The target is the flagellar assembly protein FliH from the Telluria group.

Target sequence: MASILRSPPLSDQKRKLPSRRQRVQPPAEATLPAASSEASPTASPAASPVSAAAPQPDLQALIDQARESVLAQFKQEAETAREMGRQRGLQEGREAGAAESRQAFAAELARMRSIVDKLHGAVENGVAGLEEMAVAIAFESVCRILGDKAITAEGVRGIVRETVSHVAARDGVTVRLHPDDLSALRSVGALEAPADNGAPVSWVADTTLALGGCIVEGGGGELDARLDTQIERLRAALLAARGA

Starting minibinder sequence: NDDDDDDRSRIIALLVLPLLIAAFKYLKANGIEISEKELKKFYKDLKKQFKKRGINVDYAKIIYEVMKEVVKQ

A model of the two together, with the target as the first chain:
Amino acid sequence: MASILRSPPLSDQKRKLPSRRQRVQPPAEATLPAASSEASPTASPAASPVSAAAPQPDLQALIDQARESVLAQFKQEAETAREMGRQRGLQEGREAGAAESRQAFAAELARMRSIVDKLHGAVENGVAGLEEMAVAIAFESVCRILGDKAITAEGVRGIVRETVSHVAARDGVTVRLHPDDLSALRSVGALEAPADNGAPVSWVADTTLALGGCIVEGGGGELDARLDTQIERLRAALLAARGA
Amino acid sequence: NDDDDDDRSRIIALLVLPLLIAAFKYLKANGIEISEKELKKFYKDLKKQFKKRGINVDYAKIIYEVMKEVVKQ
Repeated sequence: MASILRSPPLSDQKRKLPSRRQRVQPPAEATLPAASSEASPTASPAASPVSAAAPQPDLQALIDQARESVLAQFKQEAETAREMGRQRGLQEGREAGAAESRQAFAAELARMRSIVDKLHGAVENGVAGLEEMAVAIAFESVCRILGDKAITAEGVRGIVRETVSHVAARDGVTVRLHPDDLSALRSVGALEAPADNGAPVSWVADTTLALGGCIVEGGGGELDARLDTQIERLRAALLAARGA
Repeated sequence: NDDDDDDRSRIIALLVLPLLIAAFKYLKANGIEISEKELKKFYKDLKKQFKKRGINVDYAKIIYEVMKEVVKQ
């Protein structure tokens, strides 16, 4: 793929499994478009328990909410533009000017409504090519952000700090991560700092973890912030959310 | 014609934006934050992706501005 990932090997996609992977599911099926075609909702009932281990607000619900919000925002902008056009027409003080301003505003509103209607029609008519392209764009964008994040010591440090802050353990936390990431944190002086709440932090190198992210244990809980795992979960959810 | 190409670009952007919003919120809920610096890189990469696919890059700017607000939440 014409990825911009040049320094860490192309394996950014395959760390995984791979740029479209994640989750507790076995990551063996990280194939591109074929998986999206076969992820038809009809076949999902049996796969639903596999895809959602202890689901919080799942990504599908977030997608639906975001779609509604985007559409509402466009409709609201169109109404605002109509009101501004009416106010400008009244300010000019001419009956013909007011009518022309109202007509220009109505034409722009109609154009915006046509775009929204085309989007609804494209979804209803199953324009799968545009949906597949949108999924590919969204996933590649996220993978590039997370890949760059996994390469730098500051990216790893940020992930560890956020993950530790979500594990509310007073007695201390244990952070497990790849030895190379541990070395990177040492080189920027991050290993001596306690957690933000003052709890001690124990560091464990673990060669079984991929680069990028960590697992944090403490209290009675464990939080898995491995980037390759989260990337694969995201890939699967985005492919399923296409609705085809 | 230019209006049809721009409409295609708008449709694609409207399909991409909710996916990105949901993805960023999902990552945040799992403890993975996206910094302002990383978001600027995202914007540069998004423009390259749009250009490569013949999508009007002005929509990448709109997506970027929305994603800046999403990251703040």

All structures and binding changes described here are computational predictions, not laboratory measurements.

## Design 1: position 14

Mutating leucine 14 to alanine, in the binder's first helix, left predicted affinity essentially unchanged. Leu14 had rested against target Phe74, whereas the shorter alanine only grazed target Val70. The hydrophobic contact with Phe74 therefore seemed dispensable, and the starting design remained the current lead.

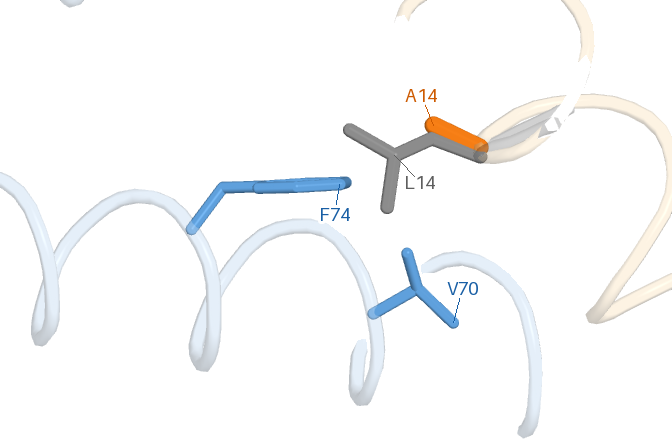
Leucine 14 to alanine near target Val70 and Phe74, with the old side chain in gray, the new one in orange and target residues in blue. The close-ups each come from a single predicted structure, whose polar contacts are dashed; some don't hold up in repeat predictions, and the text doesn't count them.

## Design 2: position 24

With phenylalanine 24 changed to isoleucine, also in the first helix, the design came out level in the prediction. The aromatic ring had lain against target Ile145, but isoleucine found no lasting partner, and binder Ile21 lost contact with target Ala66. Other binder residues also covered Ile145, which may have cushioned the loss. Phe24 was retained.

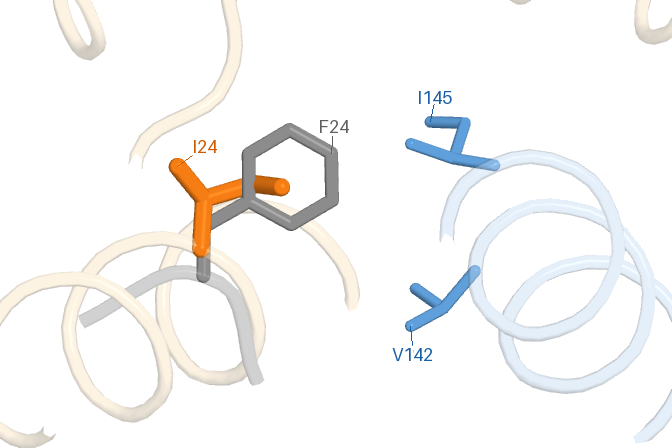
Phenylalanine 24 to isoleucine, with target Val142 and Ile145.

## Design 3: position 45

Changing aspartate 45 to glutamate in the second helix was predicted to have little effect on binding. The longer acid still met target Arg144 and also reached Ser141. As the binder shifted, its Leu46 gained contact with Ser141, but its Gln49 lost a hydrogen bond there, and its Pro18 and Ile21 left target Arg67 and Ala66. Gains and losses may have cancelled, and the mutation was not kept.

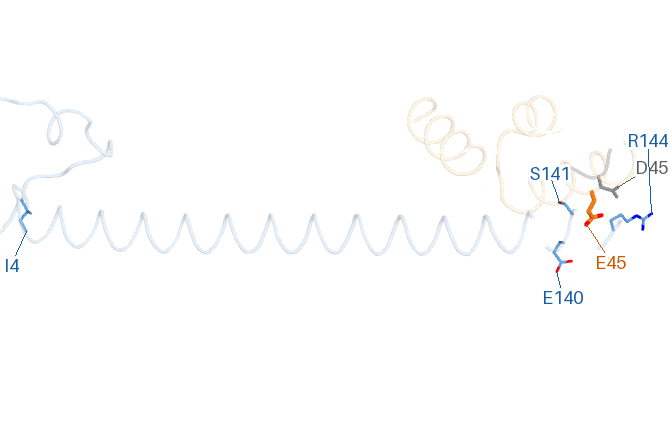
Aspartate 45 to glutamate, with target Glu140, Ser141 and Arg144.

## Design 4: position 14

Leucine 14 to glutamate was predicted neither to stabilize nor to destabilize the complex. The charged side chain gave up target Phe74 and found no stable replacement. The binder repositioned, bringing its Leu27, Ile32 and Lys41 against target Val142, Ile159 and Asp148, respectively. Like alanine, glutamate suggested that position 14 need not carry a large hydrophobic group. The current lead stood.

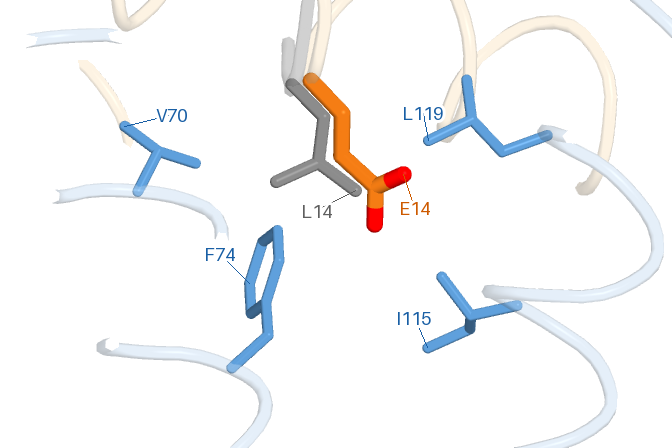
Leucine 14 to glutamate, with target Val70, Phe74, Ile115 and Leu119.

## Design 5: position 31

Predicted affinity held steady when glycine 31 was changed to leucine in the loop following the first helix. Glycine had only skimmed target Ile159, Glu162, Thr163 and His166, while leucine settled against target His166 and Leu223. There was evidently room for a side chain, but the contacts did not explain why filling it brought no benefit. Gly31 stayed.

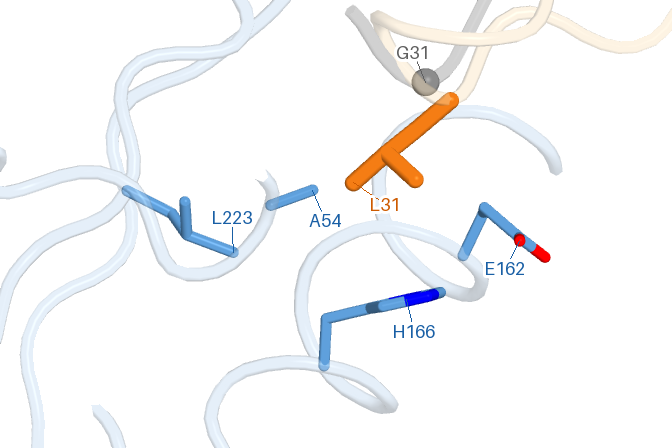
Glycine 31 to leucine, with target Glu162, His166 and Leu223.

## Design 6: position 49

The glutamine 49 to glutamate mutation, in the second helix, came out even with the current lead in the prediction. Gln49 had touched target Ile137 and Glu140 and hydrogen-bonded to Ser141. Glutamate kept Ile137 and traded the hydrogen bond for a salt bridge to target Arg144, but placed its negative charge near Glu140, so attraction and repulsion plausibly offset each other. A shift also brought binder Ile32 onto target Leu146. The mutation was set aside.

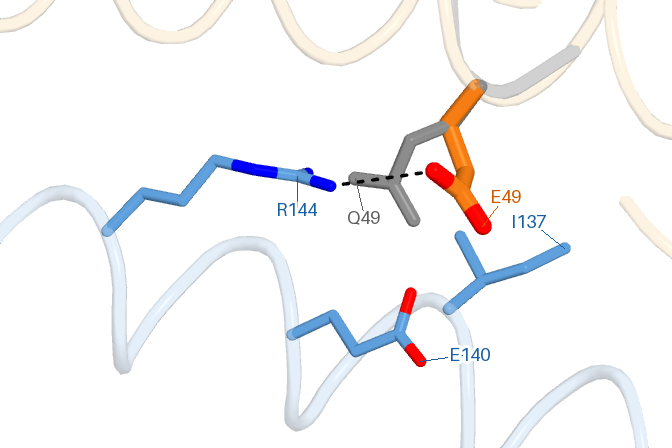
Glutamine 49 to glutamate, with target Ile137, Glu140 and Arg144.

## Design 7: position 50

Replacing phenylalanine 50 with leucine in the second helix made no appreciable difference to predicted binding. The ring had sat against target Ile137, which leucine scarcely reached. Binder Ile55 meanwhile met target Met133, perhaps making up the lost hydrophobic contact. Phe50 was retained.

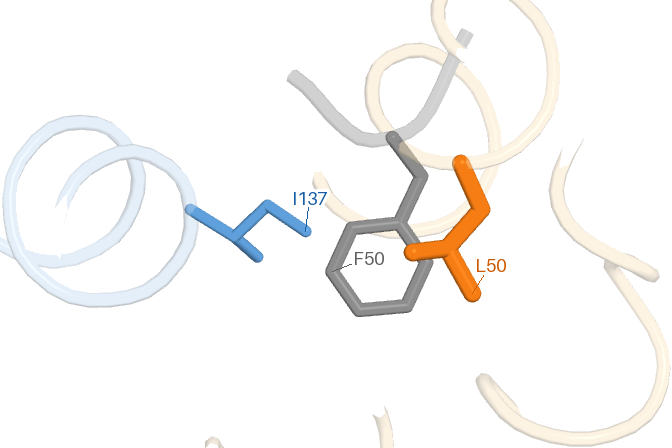
Phenylalanine 50 to leucine, with target Ile137.

## Design 8: position 19

Mutating leucine 19 to alanine in the first helix was predicted to diminish binding. Leu19 had nestled among target Ile63, Ala134, Val135, Ala138 and Leu238, whereas alanine only brushed Ala138 and Leu238. The binder moved, and its Pro18, Ile21 and Ala22 lost contact with target Arg67, Ala66 and Leu62, respectively. A methyl group was probably too small to fill this nonpolar pocket, pointing to Leu19 as an anchor. The mutation was rejected.

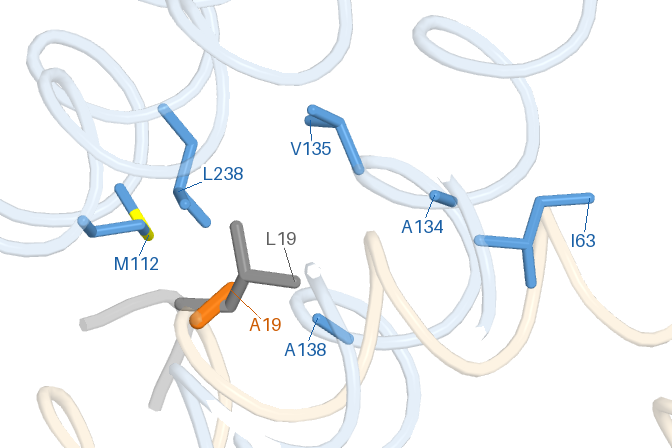
Leucine 19 to alanine, with target Ile63, Ala134, Val135, Ala138 and Leu238.

## Design 9: position 53

Arginine 53 to glutamine, in the second helix, gave about the same predicted affinity. Arginine had lain along target Met133 and Ile137 and formed a salt bridge with Glu140. Glutamine kept only Met133, while a shift drew binder Lys41 against target Asp148. The Glu140 salt bridge thus appeared nonessential, and the current lead was unchanged.

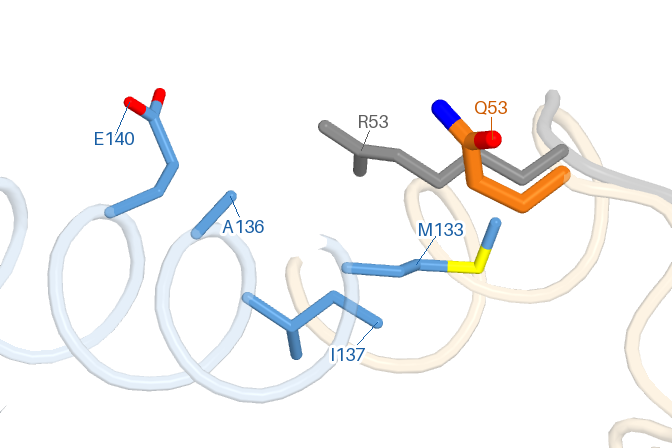
Arginine 53 to glutamine, with target Met133, Ile137 and Glu140.

## Design 10: position 26

Changing tyrosine 26 to phenylalanine in the first helix left the complex about as stable in the prediction. Without its hydroxyl, the ring moved from target Leu59 to Arg233 and Leu234. In the altered pose, binder Leu27 met target Val142 and Ile145, and binder Ile32 met target Ile159. It was unclear why this added packing gave no advantage. Tyr26 stayed.

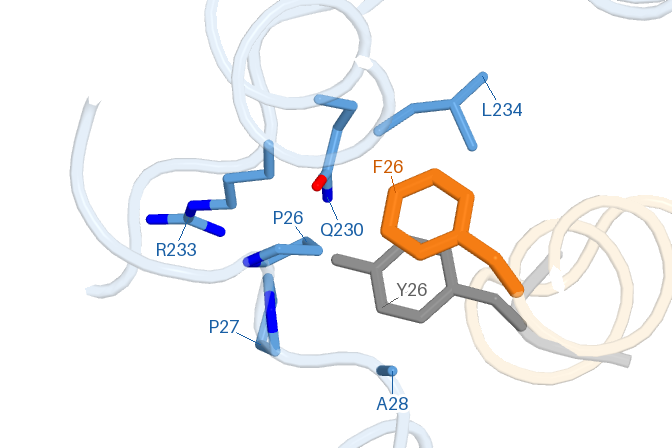
Tyrosine 26 to phenylalanine, with target Gln230, Arg233 and Leu234.

## Design 11: position 22

Alanine 22 to tyrosine, in the first helix, came out neither ahead nor behind in the prediction. Alanine had touched target Leu62 and Ile63, but the bulky ring lay against target Ala237 in a shifted complex. Binder Leu27, Ile32 and Lys41 gained contacts with target Val142, Leu146 and Asp148, respectively. Against this, binder Pro18 left target Ala66 and Arg67, and binder Leu19 left target Ala138. The exchange appeared balanced, and tyrosine was not adopted.

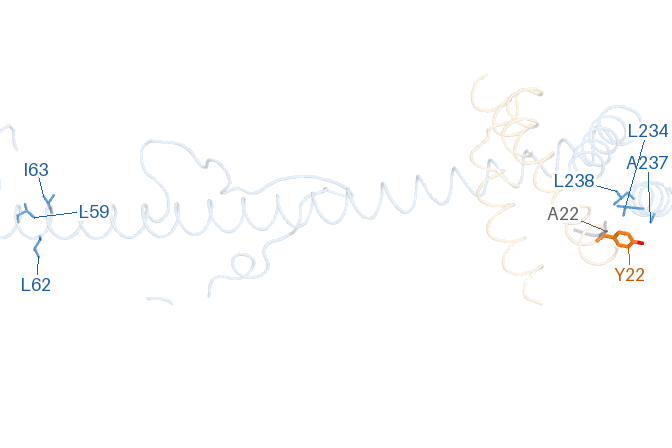
Alanine 22 to tyrosine, with target Leu62, Ile63 and Ala237.

## Design 12: position 10

Predicted binding hardly moved when arginine 10 was changed to histidine, early in the first helix. Arg10 had touched target Ile115 while sitting near the similarly charged Arg111. Histidine made no persistent contact, so relief from repulsion may have been offset by lost packing. Binder Lys41 also came against target Asp148. The current lead was kept.

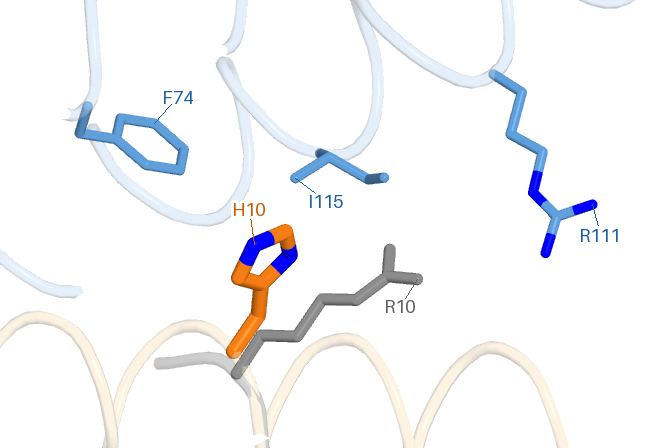
Arginine 10 to histidine, with target Arg111 and Ile115.

## Design 13: position 31

The loop mutation glycine 31 to histidine had a roughly neutral effect on predicted affinity. Like leucine, histidine replaced glycine's glancing contacts with packing against target His166 and Leu223. The binder shifted, its Ile12 gaining target Met133 while its Pro18 and Ile21 lost target Arg67 and Ala66. Neither side chain seemed to profit from this patch, and Gly31 remained.

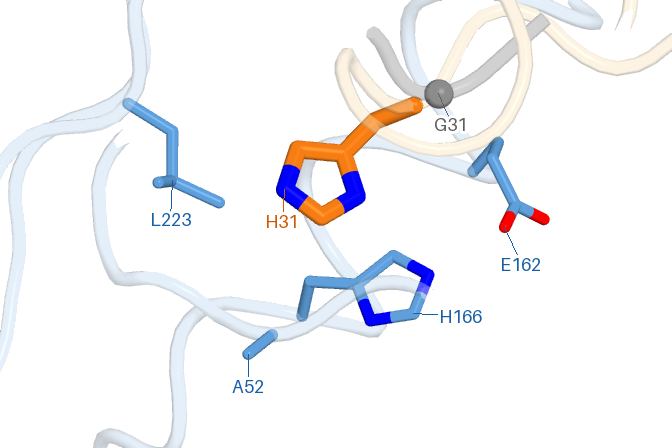
Glycine 31 to histidine, with target Glu162, His166 and Leu223.

## Design 14: position 22

Mutating alanine 22 to valine was predicted to boost binding. The residue left target Leu62 and Ile63 and made only light contact with target Ala237, Leu238 and Ala241. The binder settled differently, with its Leu19 reaching target Ala241, its Ala23 meeting target Val142, and its Tyr26 hydrogen-bonding to the backbone of target Gln230. As with tyrosine at position 22, binder Pro18 lost target Ala66 and Arg67, and binder Leu19 lost target Ala138.

The benefit probably came from how the helix was seated more than from valine's own contacts. A small branched side chain may have allowed a fit that the much larger tyrosine did not. This design became the current lead.

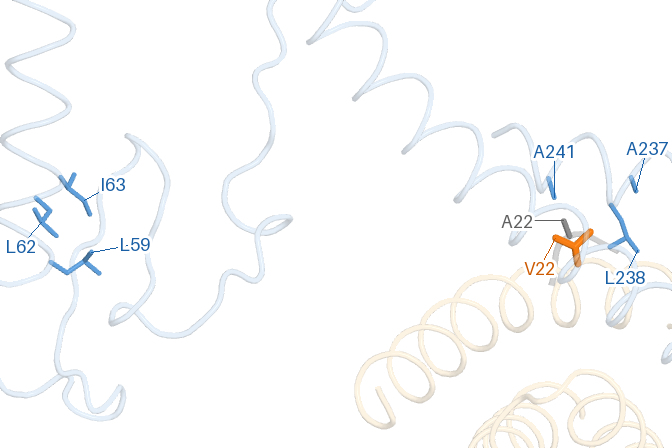
Alanine 22 to valine, with target Leu62, Ile63, Ala237, Leu238 and Ala241.

## Design 15: position 14

Leucine 14 to alanine, now made alongside Val22, again left predicted affinity about the same. In this background neither leucine nor alanine held a lasting contact with the target, so there was presumably little to lose. Binder Leu19 regained target Ala138 without evident benefit. The current lead kept Leu14.

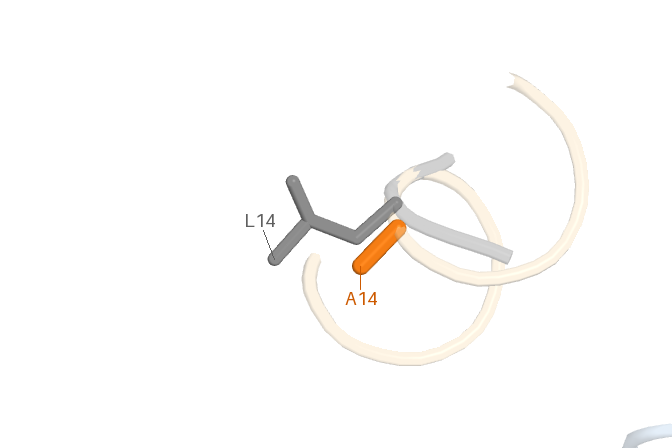
Leucine 14 to alanine, with no target residue near enough to be drawn.

## Design 16: position 42

Changing phenylalanine 42 to tryptophan in the second helix was predicted to stabilize the complex. Tryptophan preserved the packing against target Ser141 and Ile145 and added a hydrogen bond to Ser141. Binder Gln49 gave up its own hydrogen bond to that serine and its contact with target Glu140. The indole ring, which combines a broad nonpolar face with a hydrogen-bond donor, likely suited this site where a serine adjoins an isoleucine. The mutation was carried forward.

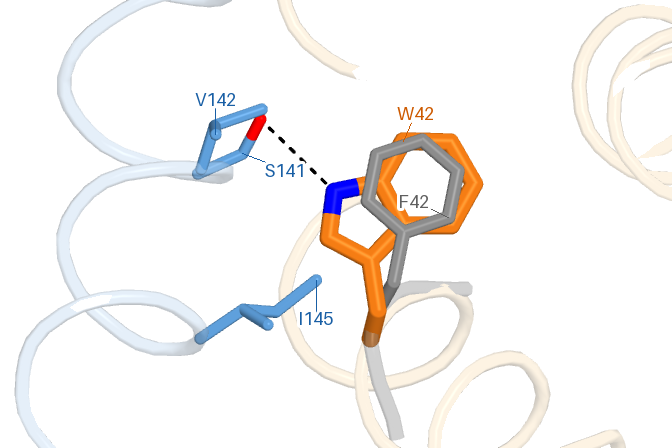
Phenylalanine 42 to tryptophan, with target Ser141, Val142 and Ile145.

## Final design and interface preferences

The best design combined alanine 22 to valine with phenylalanine 42 to tryptophan. It came out far ahead of the starting design in the prediction, with a confidently modelled interface.

Final sequence: NDDDDDDRSRIIALLVLPLLIVAFKYLKANGIEISEKELKKWYKDLKKQFKKRGINVDYAKIIYEVMKEVVKQ

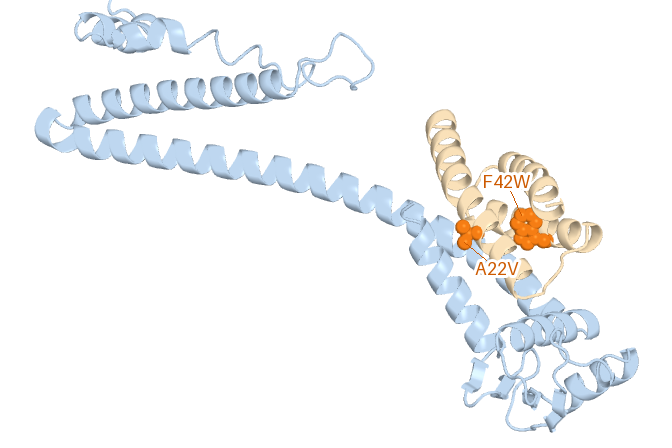
The final complex, with the target in pale blue, the binder in pale orange and the side chains that differ from the start as orange spheres.

The predictions favored a hydrophobic first helix laid along the target's helical surface from Leu130 to Leu146. Binder Leu19 was the clearest anchor, ending among target Ala134, Val135, Leu238, Ala241 and Arg242. Position 22 did best with valine, which finally rested on target Leu238, while Tyr26 engaged the target's Gln230 backbone, Arg233 and Leu234. Binder Ile11, Ile12, Leu15, Val16, Leu20, Ala23, Leu27, Ile32 and Ile34 extended the nonpolar surface, although none was varied.

On the second helix, the predictions favored tryptophan at position 42, able both to cover target Ile145 and to hydrogen-bond with Ser141. Complementary charges bordered this core, pairing binder Glu38, Lys41, Asp45 and Arg53 with target Lys149, Asp148, Arg144 and Glu140, respectively, though the last pair appeared dispensable.

The main change to avoid was shrinking Leu19 to alanine. Added bulk at position 31, tyrosine at 22 and an acid at 49, near target Glu140, offered no predicted gain, while positions 10, 14, 24 and 50 tolerated the substitutions tried.